Side-chain replacements in a nanobody against an antibiotic biosynthesis monooxygenase

The target is an antibiotic biosynthesis monooxygenase from Actinomycetes, or possibly one domain of it.

Target sequence: MNESSAYVQVATIVAKTGDEDAVGRLLSECVAPSRAEAGVLRYDLARSARDPRRFVVYEVYRDRAARDAHRDSEHVQRLIVGDVLKRAETVEIAPFVPVSELV

Starting nanobody, numbered sequentially along the chain: QVQLVESGGRLVQTGGSLRLSCAASGDAQSTDATGWFRQAPGKEREFVAAIFWRHGLKYYADSVAGRFTISRDNAKNTVALQMNSLKPEDTAIYYCAAFYVSSDGTIKLYWGQGTQVTVSS

This is the structural model for those sequences.
Amino acid sequence: MNESSAYVQVATIVAKTGDEDAVGRLLSECVAPSRAEAGVLRYDLARSARDPRRFVVYEVYRDRAARDAHRDSEHVQRLIVGDVLKRAETVEIAPFVPVSELV
Amino acid sequence: QVQLVESGGRLVQTGGSLRLSCAASGDAQSTDATGWFRQAPGKEREFVAAIFWRHGLKYYADSVAGRFTISRDNAKNTVALQMNSLKPEDTAIYYCAAFYVSSDGTIKLYWGQGTQVTVSS
């Protein structure tokens, strides 16, 4: 267990023009229930200061299984899969490894 | 670059069945998740069904639950949507969407161009 590293990812969502505020609200609604998951160590949403269509979520999970459980959760299925994705121009999720103590 | 191609859309009568297929092409490495969305004339695109490849978990919109089944065929690298008990309200352009893992580990969302399903009364 202690040799397993935290699973870190950054999701970048660019909303379609005209859907910016809806995407922001839906992503915001996803924050509290995501943070309540036992395996979610961090879940931070930000909106670009320069491009109001662009959002990032900094996500830290205890392990890969915790990240998979988050993806399968009711709130992700309802808010992200069921709604945000149809309003997004692009969605990109990039993996990272921790450099500082963030887990 | 990943390209998604839907097939199988056609005219069917109410109560009929139809099977849609989504095939990936290009430089796709592995699929993280695949889903189906639909858009009826004058309406917003809506979620229909999704399958996650690692666990095989499936999700359905309430409006299609019990009538539609999403499945994958690893031999053909395709995802299918079996649509039973079709209703006129199911008339729409059906789009395949998928998250694919690129060679650098980044997961990106791709959309197909759609296939028309028409359910006559």

All structures and binding effects described here are computed predictions, and none is an experimental measurement.

The first design makes the replacement K108R in the binder's CDR3 and is predicted to bind about as well as the start. The lysine lies against target E92, and the arginine keeps that contact while adding a salt bridge to it. The charge pair brings no clear benefit, perhaps because water competes well for charged groups at a surface. The starting nanobody remains the running best.

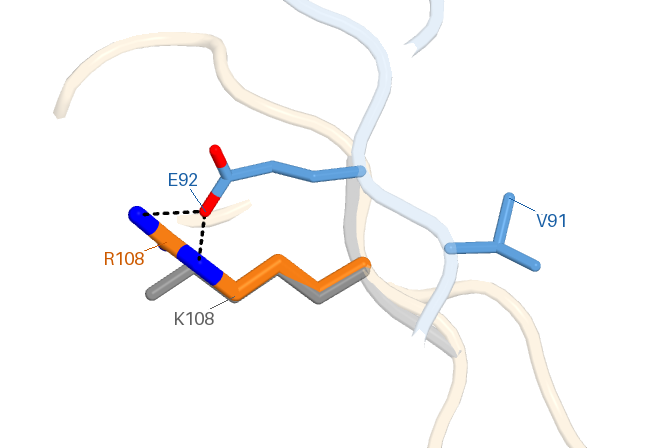
K108R beside target V91 and E92, with the old side chain in gray, the new one in orange and target residues in blue. Throughout, dashed lines are the polar contacts of just the one model drawn; a bond that most other predictions lack is treated as absent in the text.

Pairing T106V with K108R in CDR3 is predicted to improve binding. Binder T106 only grazes the target strand from E92 to P95, whereas valine settles against E92, with which R108 again forms a salt bridge. Binder L109 also gains contact with target L85, and binder W111 with target K86. Valine has a methyl where threonine has a hydroxyl, which may suit the hydrocarbon stem of the glutamate. Since K108R alone changes little, the gain appears to need T106V, either by itself or together with the arginine. Both replacements enter the running best.

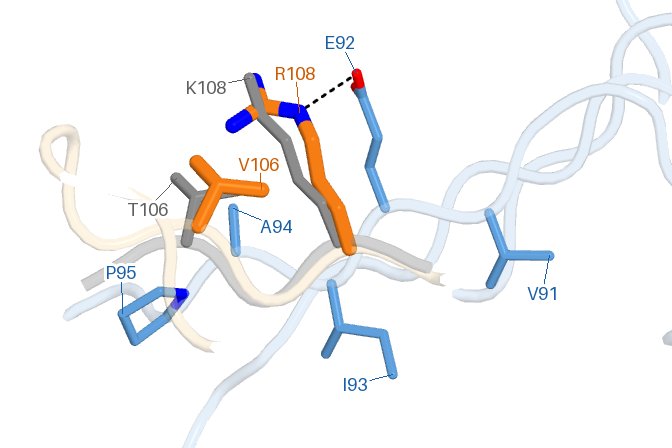
T106V and K108R along target residues V91 to P95.

With H55S in CDR2 and V106I in CDR3, the nanobody is predicted to bind much more weakly. In the running best, binder H55 brushes target D72 and V106 rests on target E92. The variant cannot be placed reliably on the target, so its contacts are unknown. Either the shorter serine or the bulkier isoleucine could be responsible, and neither is kept.

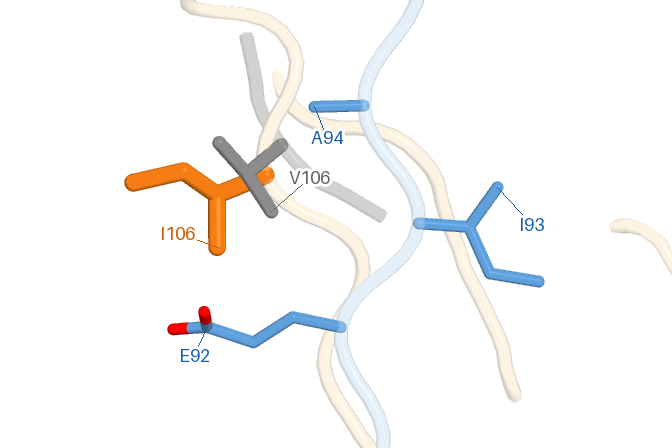
V106I near target E92, I93 and A94.

The CDR3 replacement F99L leaves predicted binding about the same. The phenylalanine covers a hydrophobic patch formed by target L85 and V91, while the smaller leucine only just reaches V91. Elsewhere, binder H55 and I107 gain packing against target D72 and I93 respectively, and binder F47 loses it with target V81. These changes may offset one another. The running best retains F99.

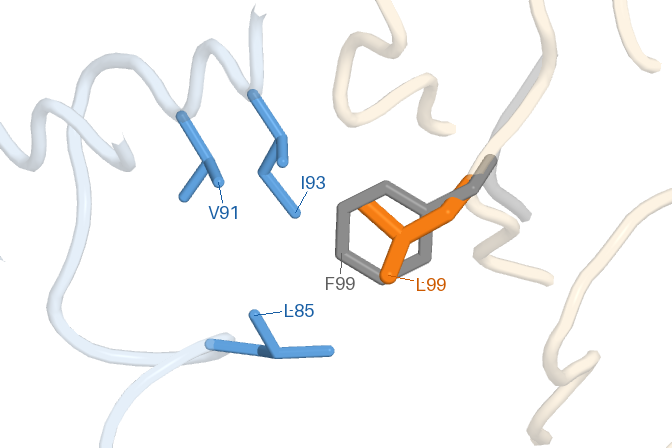
F99L facing target L85, V91 and I93.

Combining F52W in CDR2 with F99R in CDR3 is predicted to impair binding severely. Binder F52 normally sits against target R71, Q77 and V81, and F99 against target L85 and V91, but the variant yields no dependable arrangement. Tryptophan may crowd the first site, and arginine would bring a charge to the nonpolar second one. Their effects cannot be separated, and both are dropped.

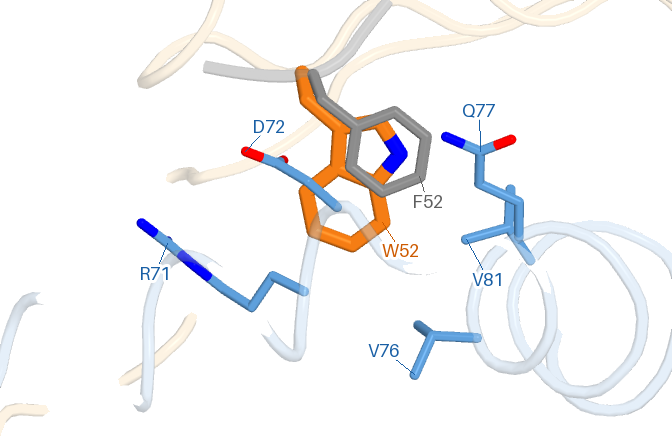
F52W laid onto the earlier design's pose, near target R71, Q77 and V81.

A design carrying Y59H in CDR2 and L109Q in CDR3 is predicted to bind far more weakly. Beforehand, binder Y59 leans on target Q77, while L109 contacts target L85 and V91 and shares a backbone hydrogen bond with V91. How the variant would sit is uncertain. Glutamine could still make the backbone bond, but its amide seems a poor match for those hydrophobic neighbors, and the smaller ring at 59 may also contribute. The running best is unchanged.

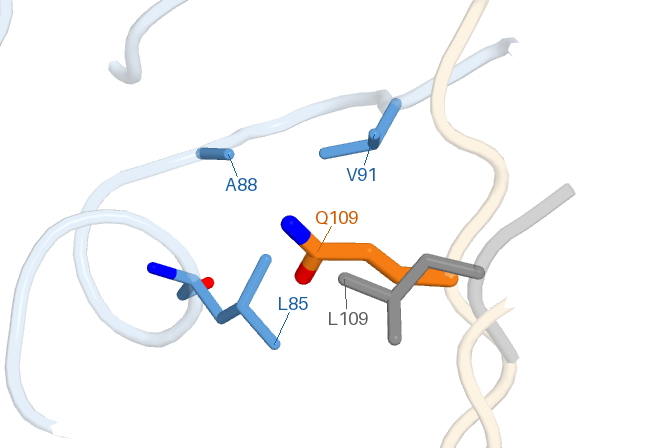
L109Q laid onto the earlier design's pose, beside target L85, A88 and V91.

In CDR1, D32E is predicted to improve binding. The aspartate already forms salt bridges with R67 and R71 on a target helix and lies against R71, and glutamate preserves all of this. Its extra methylene may let the carboxylate meet the arginines with less strain. Over in CDR3, binder I107 also gains packing against target I93. A replacement can therefore help without changing its own partners, and E32 joins V106 and R108 in the running best.

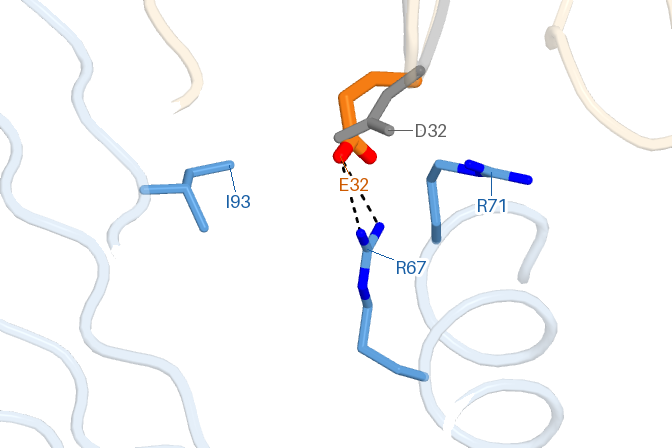
D32E with target R67, R71 and I93.

The CDR1 replacement T34V is predicted to impair binding greatly. Neither threonine nor valine makes lasting contact with the target here, although binder L109 loses its packing against target L85. The effect is presumably indirect, with the threonine hydroxyl perhaps helping to hold the binder's own shape. The same chemical exchange is part of a gain at position 106, so the setting matters. T34 stays.

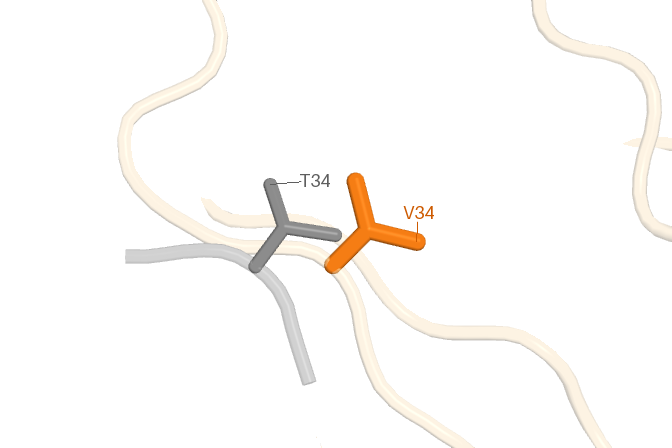
T34V, with no target residue near enough to be drawn.

Reversing a charge in CDR2 with R54E makes little difference to predicted binding. The arginine rests against target D68, and the glutamate instead puts a negative charge near that aspartate. The expected repulsion carries no evident cost, possibly because solvent screens it. The running best keeps R54.

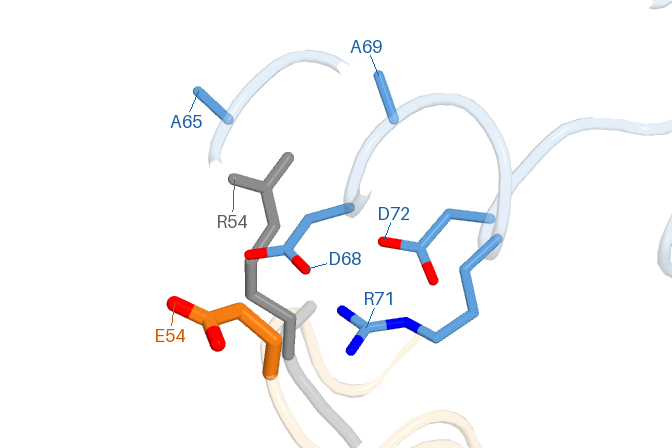
R54E near target D68, R71 and D72.

With F99Q in CDR3, the design is predicted to bind much more weakly. The ring that covers target L85 and V91 gives way to a polar amide, and no trustworthy placement of the binder emerges. Because this replacement comes alone, it ties the loss to position 99 and suggests that the patch needs a nonpolar partner. It is not carried forward.

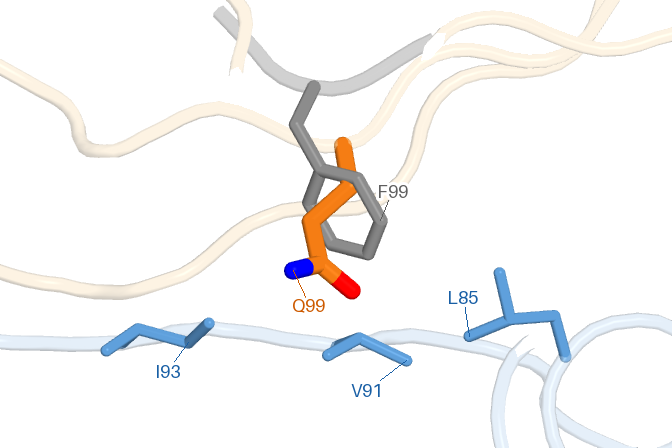
F99Q laid onto the earlier design's pose, facing target L85, V91 and I93.

F99L, now made in the presence of E32, gives essentially unchanged predicted binding. This time the leucine packs against target L85, where phenylalanine reaches both L85 and V91. Leucine and glutamine are broadly similar in size, so their different outcomes suggest that hydrophobic character matters more here than an aromatic ring. F99 remains in the running best.

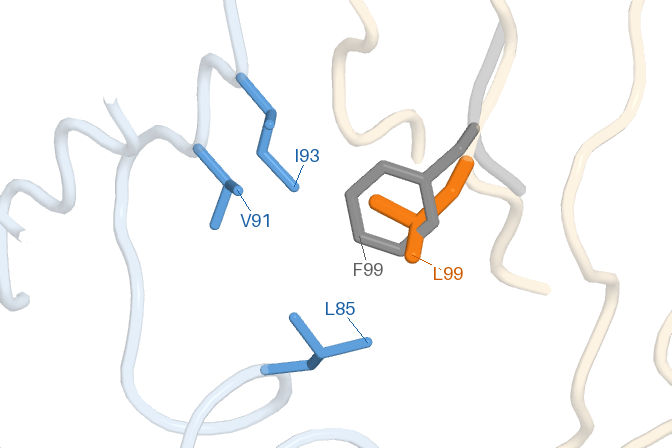
F99L in the E32 design, with target L85, V91 and I93.

The CDR3 replacement G105K is predicted to impair binding. Glycine skims target P95, and lysine makes only glancing contact with target I93 and P95. Binder E32 also ends up near the like-charged target D68. The long side chain finds no real partner, and the loop may miss the backbone freedom that glycine allows. G105 is retained.

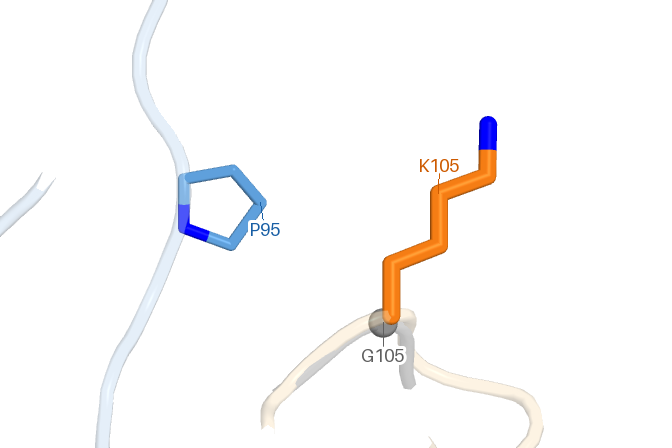
G105K next to target P95.

Together, A28T and T31I in CDR1 give a design predicted to bind far more weakly. Neither position holds a steady contact with the target before or after, so the contacts do not explain the loss. Both replacements are discarded.

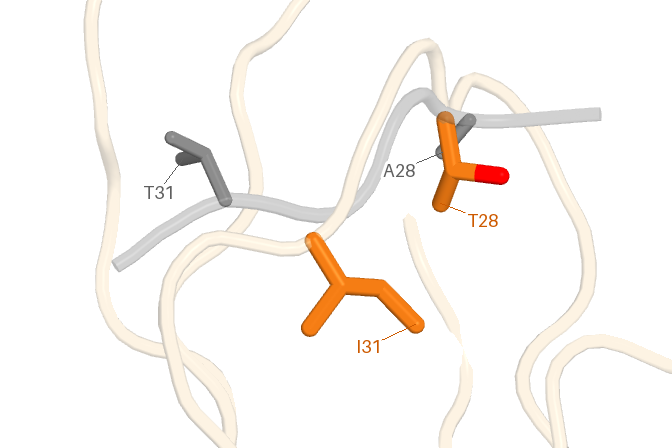
A28T and T31I, with the old binder laid onto the new pose and no target residue close enough to show.

The CDR3 pair F99T and R108N is predicted to impair binding sharply. Threonine loses the hold that F99 has on target L85 and V91, and asparagine makes only faint contact with target V91 and E92, without the arginine's salt bridge. Binder E32 also loses its bridge to target R67, and L109 its packing against target L85. Both new side chains seem too short for their sites, though their shares of the loss are unknown. The running best stands.

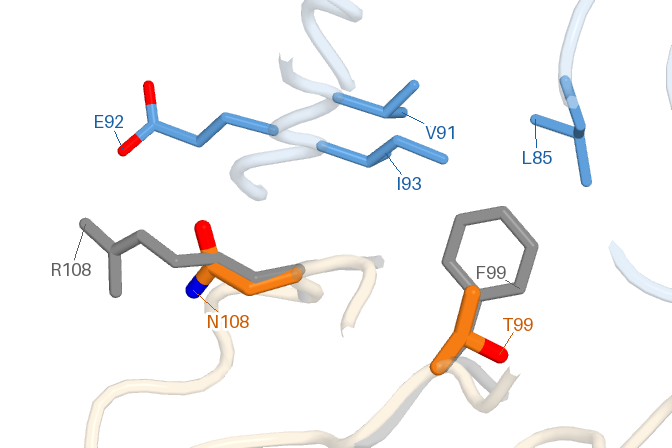
F99T and R108N with target L85, V91, E92 and I93.

Predicted binding holds roughly level with S102D in CDR3. Neither serine nor aspartate engages the target in a sustained way, so the added charge probably has little to attract or repel. The running best keeps the serine.

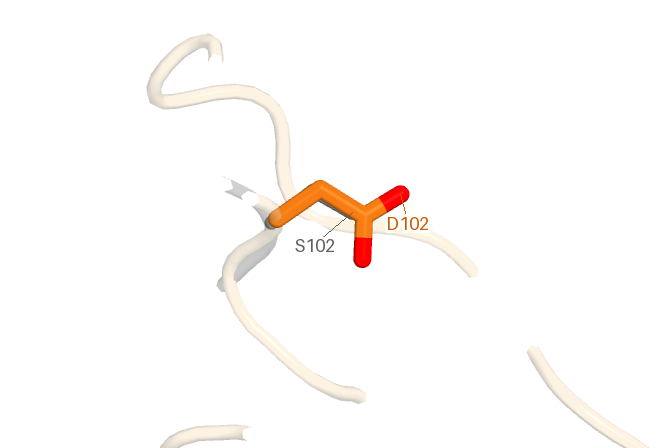
S102D, with no target residue within drawing range.

A design with R108H in CDR3 is predicted to bind much more weakly. Histidine still touches target E92 but, being shorter and mostly neutral, forms no salt bridge, and binder V106 loses its packing on E92 too. A new bridge from binder E44 to target K86 and contact between binder H55 and target D68 do not compensate. Lysine also lacks the E92 bridge yet matches arginine in the starting background, so the loss may involve reach, positive charge or support for V106 as well as the bridge itself. R108 stays.

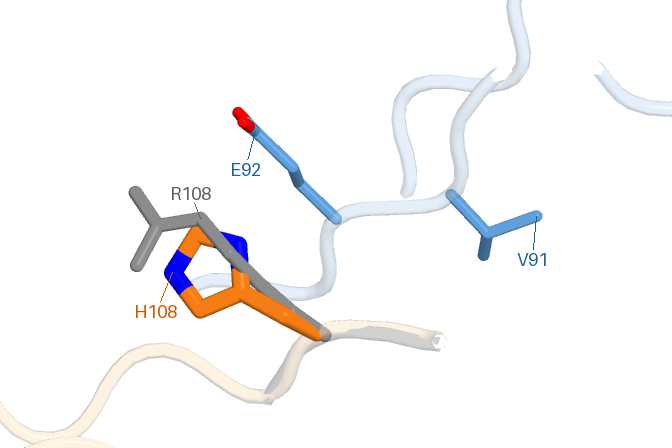
R108H beside target V91 and E92.

Introducing F52Y in CDR2 along with I107Y in CDR3 is predicted to impair binding heavily. Y52 keeps contact with target Q77 and adds a hydrogen bond to it, but gives up the packing on target R71 and V81. Y107 keeps the backbone hydrogen bond with target I93 but no longer packs against it. Binder F47 and W111 lose contact with target G82 and K86 respectively, and binder E32 comes near target D68. The new hydrogen bond apparently cannot repay the lost packing, whichever tyrosine causes more of the harm. Neither is adopted.

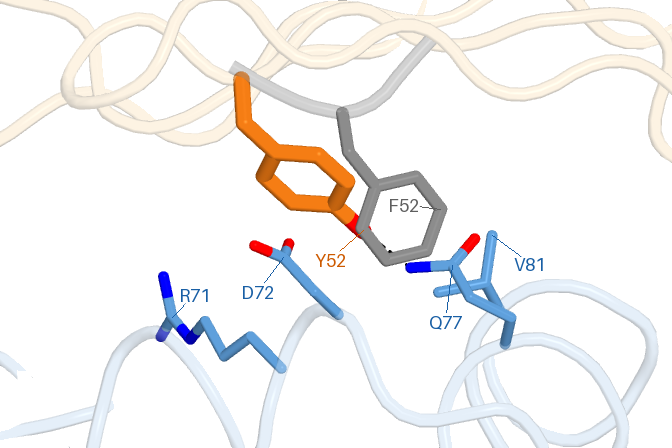
F52Y among target R71, D72, Q77 and V81.

With E32L in CDR1 and F52G in CDR2, the nanobody is predicted to bind far more weakly. Leucine still lies against target R71 but cannot form the salt bridges to R67 and R71, and glycine loses the ring's contacts with target R71, Q77 and V81. The binder shifts: its F47 moves from target V81 and G82 to K86, its R54 moves from target D68 to D72, and its Y59 bonds to the backbone of target Q77. Removing both the charge and the ring plausibly unseats this side of the interface. Neither replacement is kept.

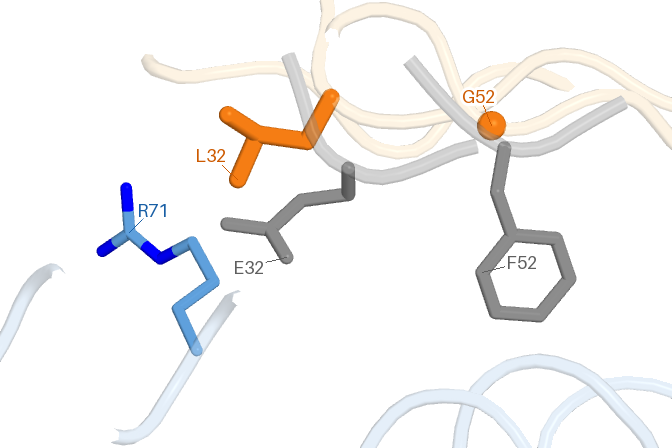
E32L and F52G near target R71, with the old binder laid onto the new pose.

The best design overall carries D32E, T106V and K108R. It is predicted to bind much more tightly than the start, and its interface is modelled with confidence.

Final sequence: QVQLVESGGRLVQTGGSLRLSCAASGDAQSTEATGWFRQAPGKEREFVAAIFWRHGLKYYADSVAGRFTISRDNAKNTVALQMNSLKPEDTAIYYCAAFYVSSDGVIRLYWGQGTQVTVSS

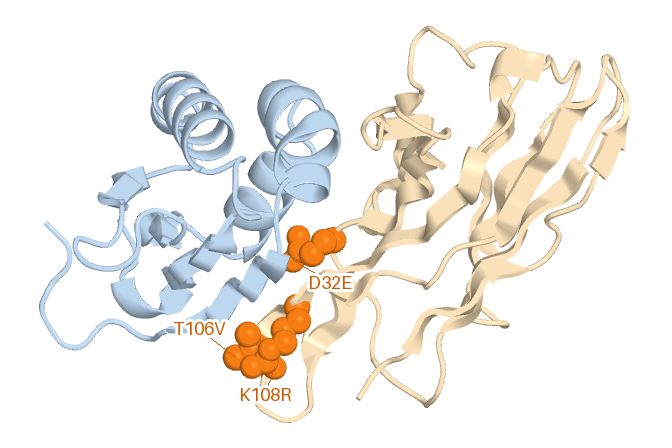
The whole final complex, with the target in pale blue, the binder in pale orange and the side chains changed by D32E, T106V and K108R as orange spheres.

Against this target, the predictions favor an acidic residue at binder position 32, glutamate over aspartate, to meet target R67 and R71. They favor valine at 106 together with arginine at 108 around target E92, while binder I107 and L109 pair their backbones with target I93 and V91 and add nonpolar packing. The target's L85 and V91 patch calls for a sizeable hydrophobic side chain at binder position 99, where phenylalanine and leucine both serve. Phenylalanine looks the safest choice at binder position 52, against target R71, Q77 and V81, although the alternatives there, as at 107 and 109, appear only alongside other replacements. Binder framework residues F37, F47 and W111 complete the modelled interface against target V81, G82 and K86.

The predictions argue against polar or charged residues at binder position 99, histidine at 108, lysine at 105 and trading broad packing for an isolated hydrogen bond. They tolerate a negative charge at 54 or 102 without rewarding it. They also favor leaving T34 and the A28 and T31 pair as they are, since a binder residue can matter even when it makes no steady contact with the target.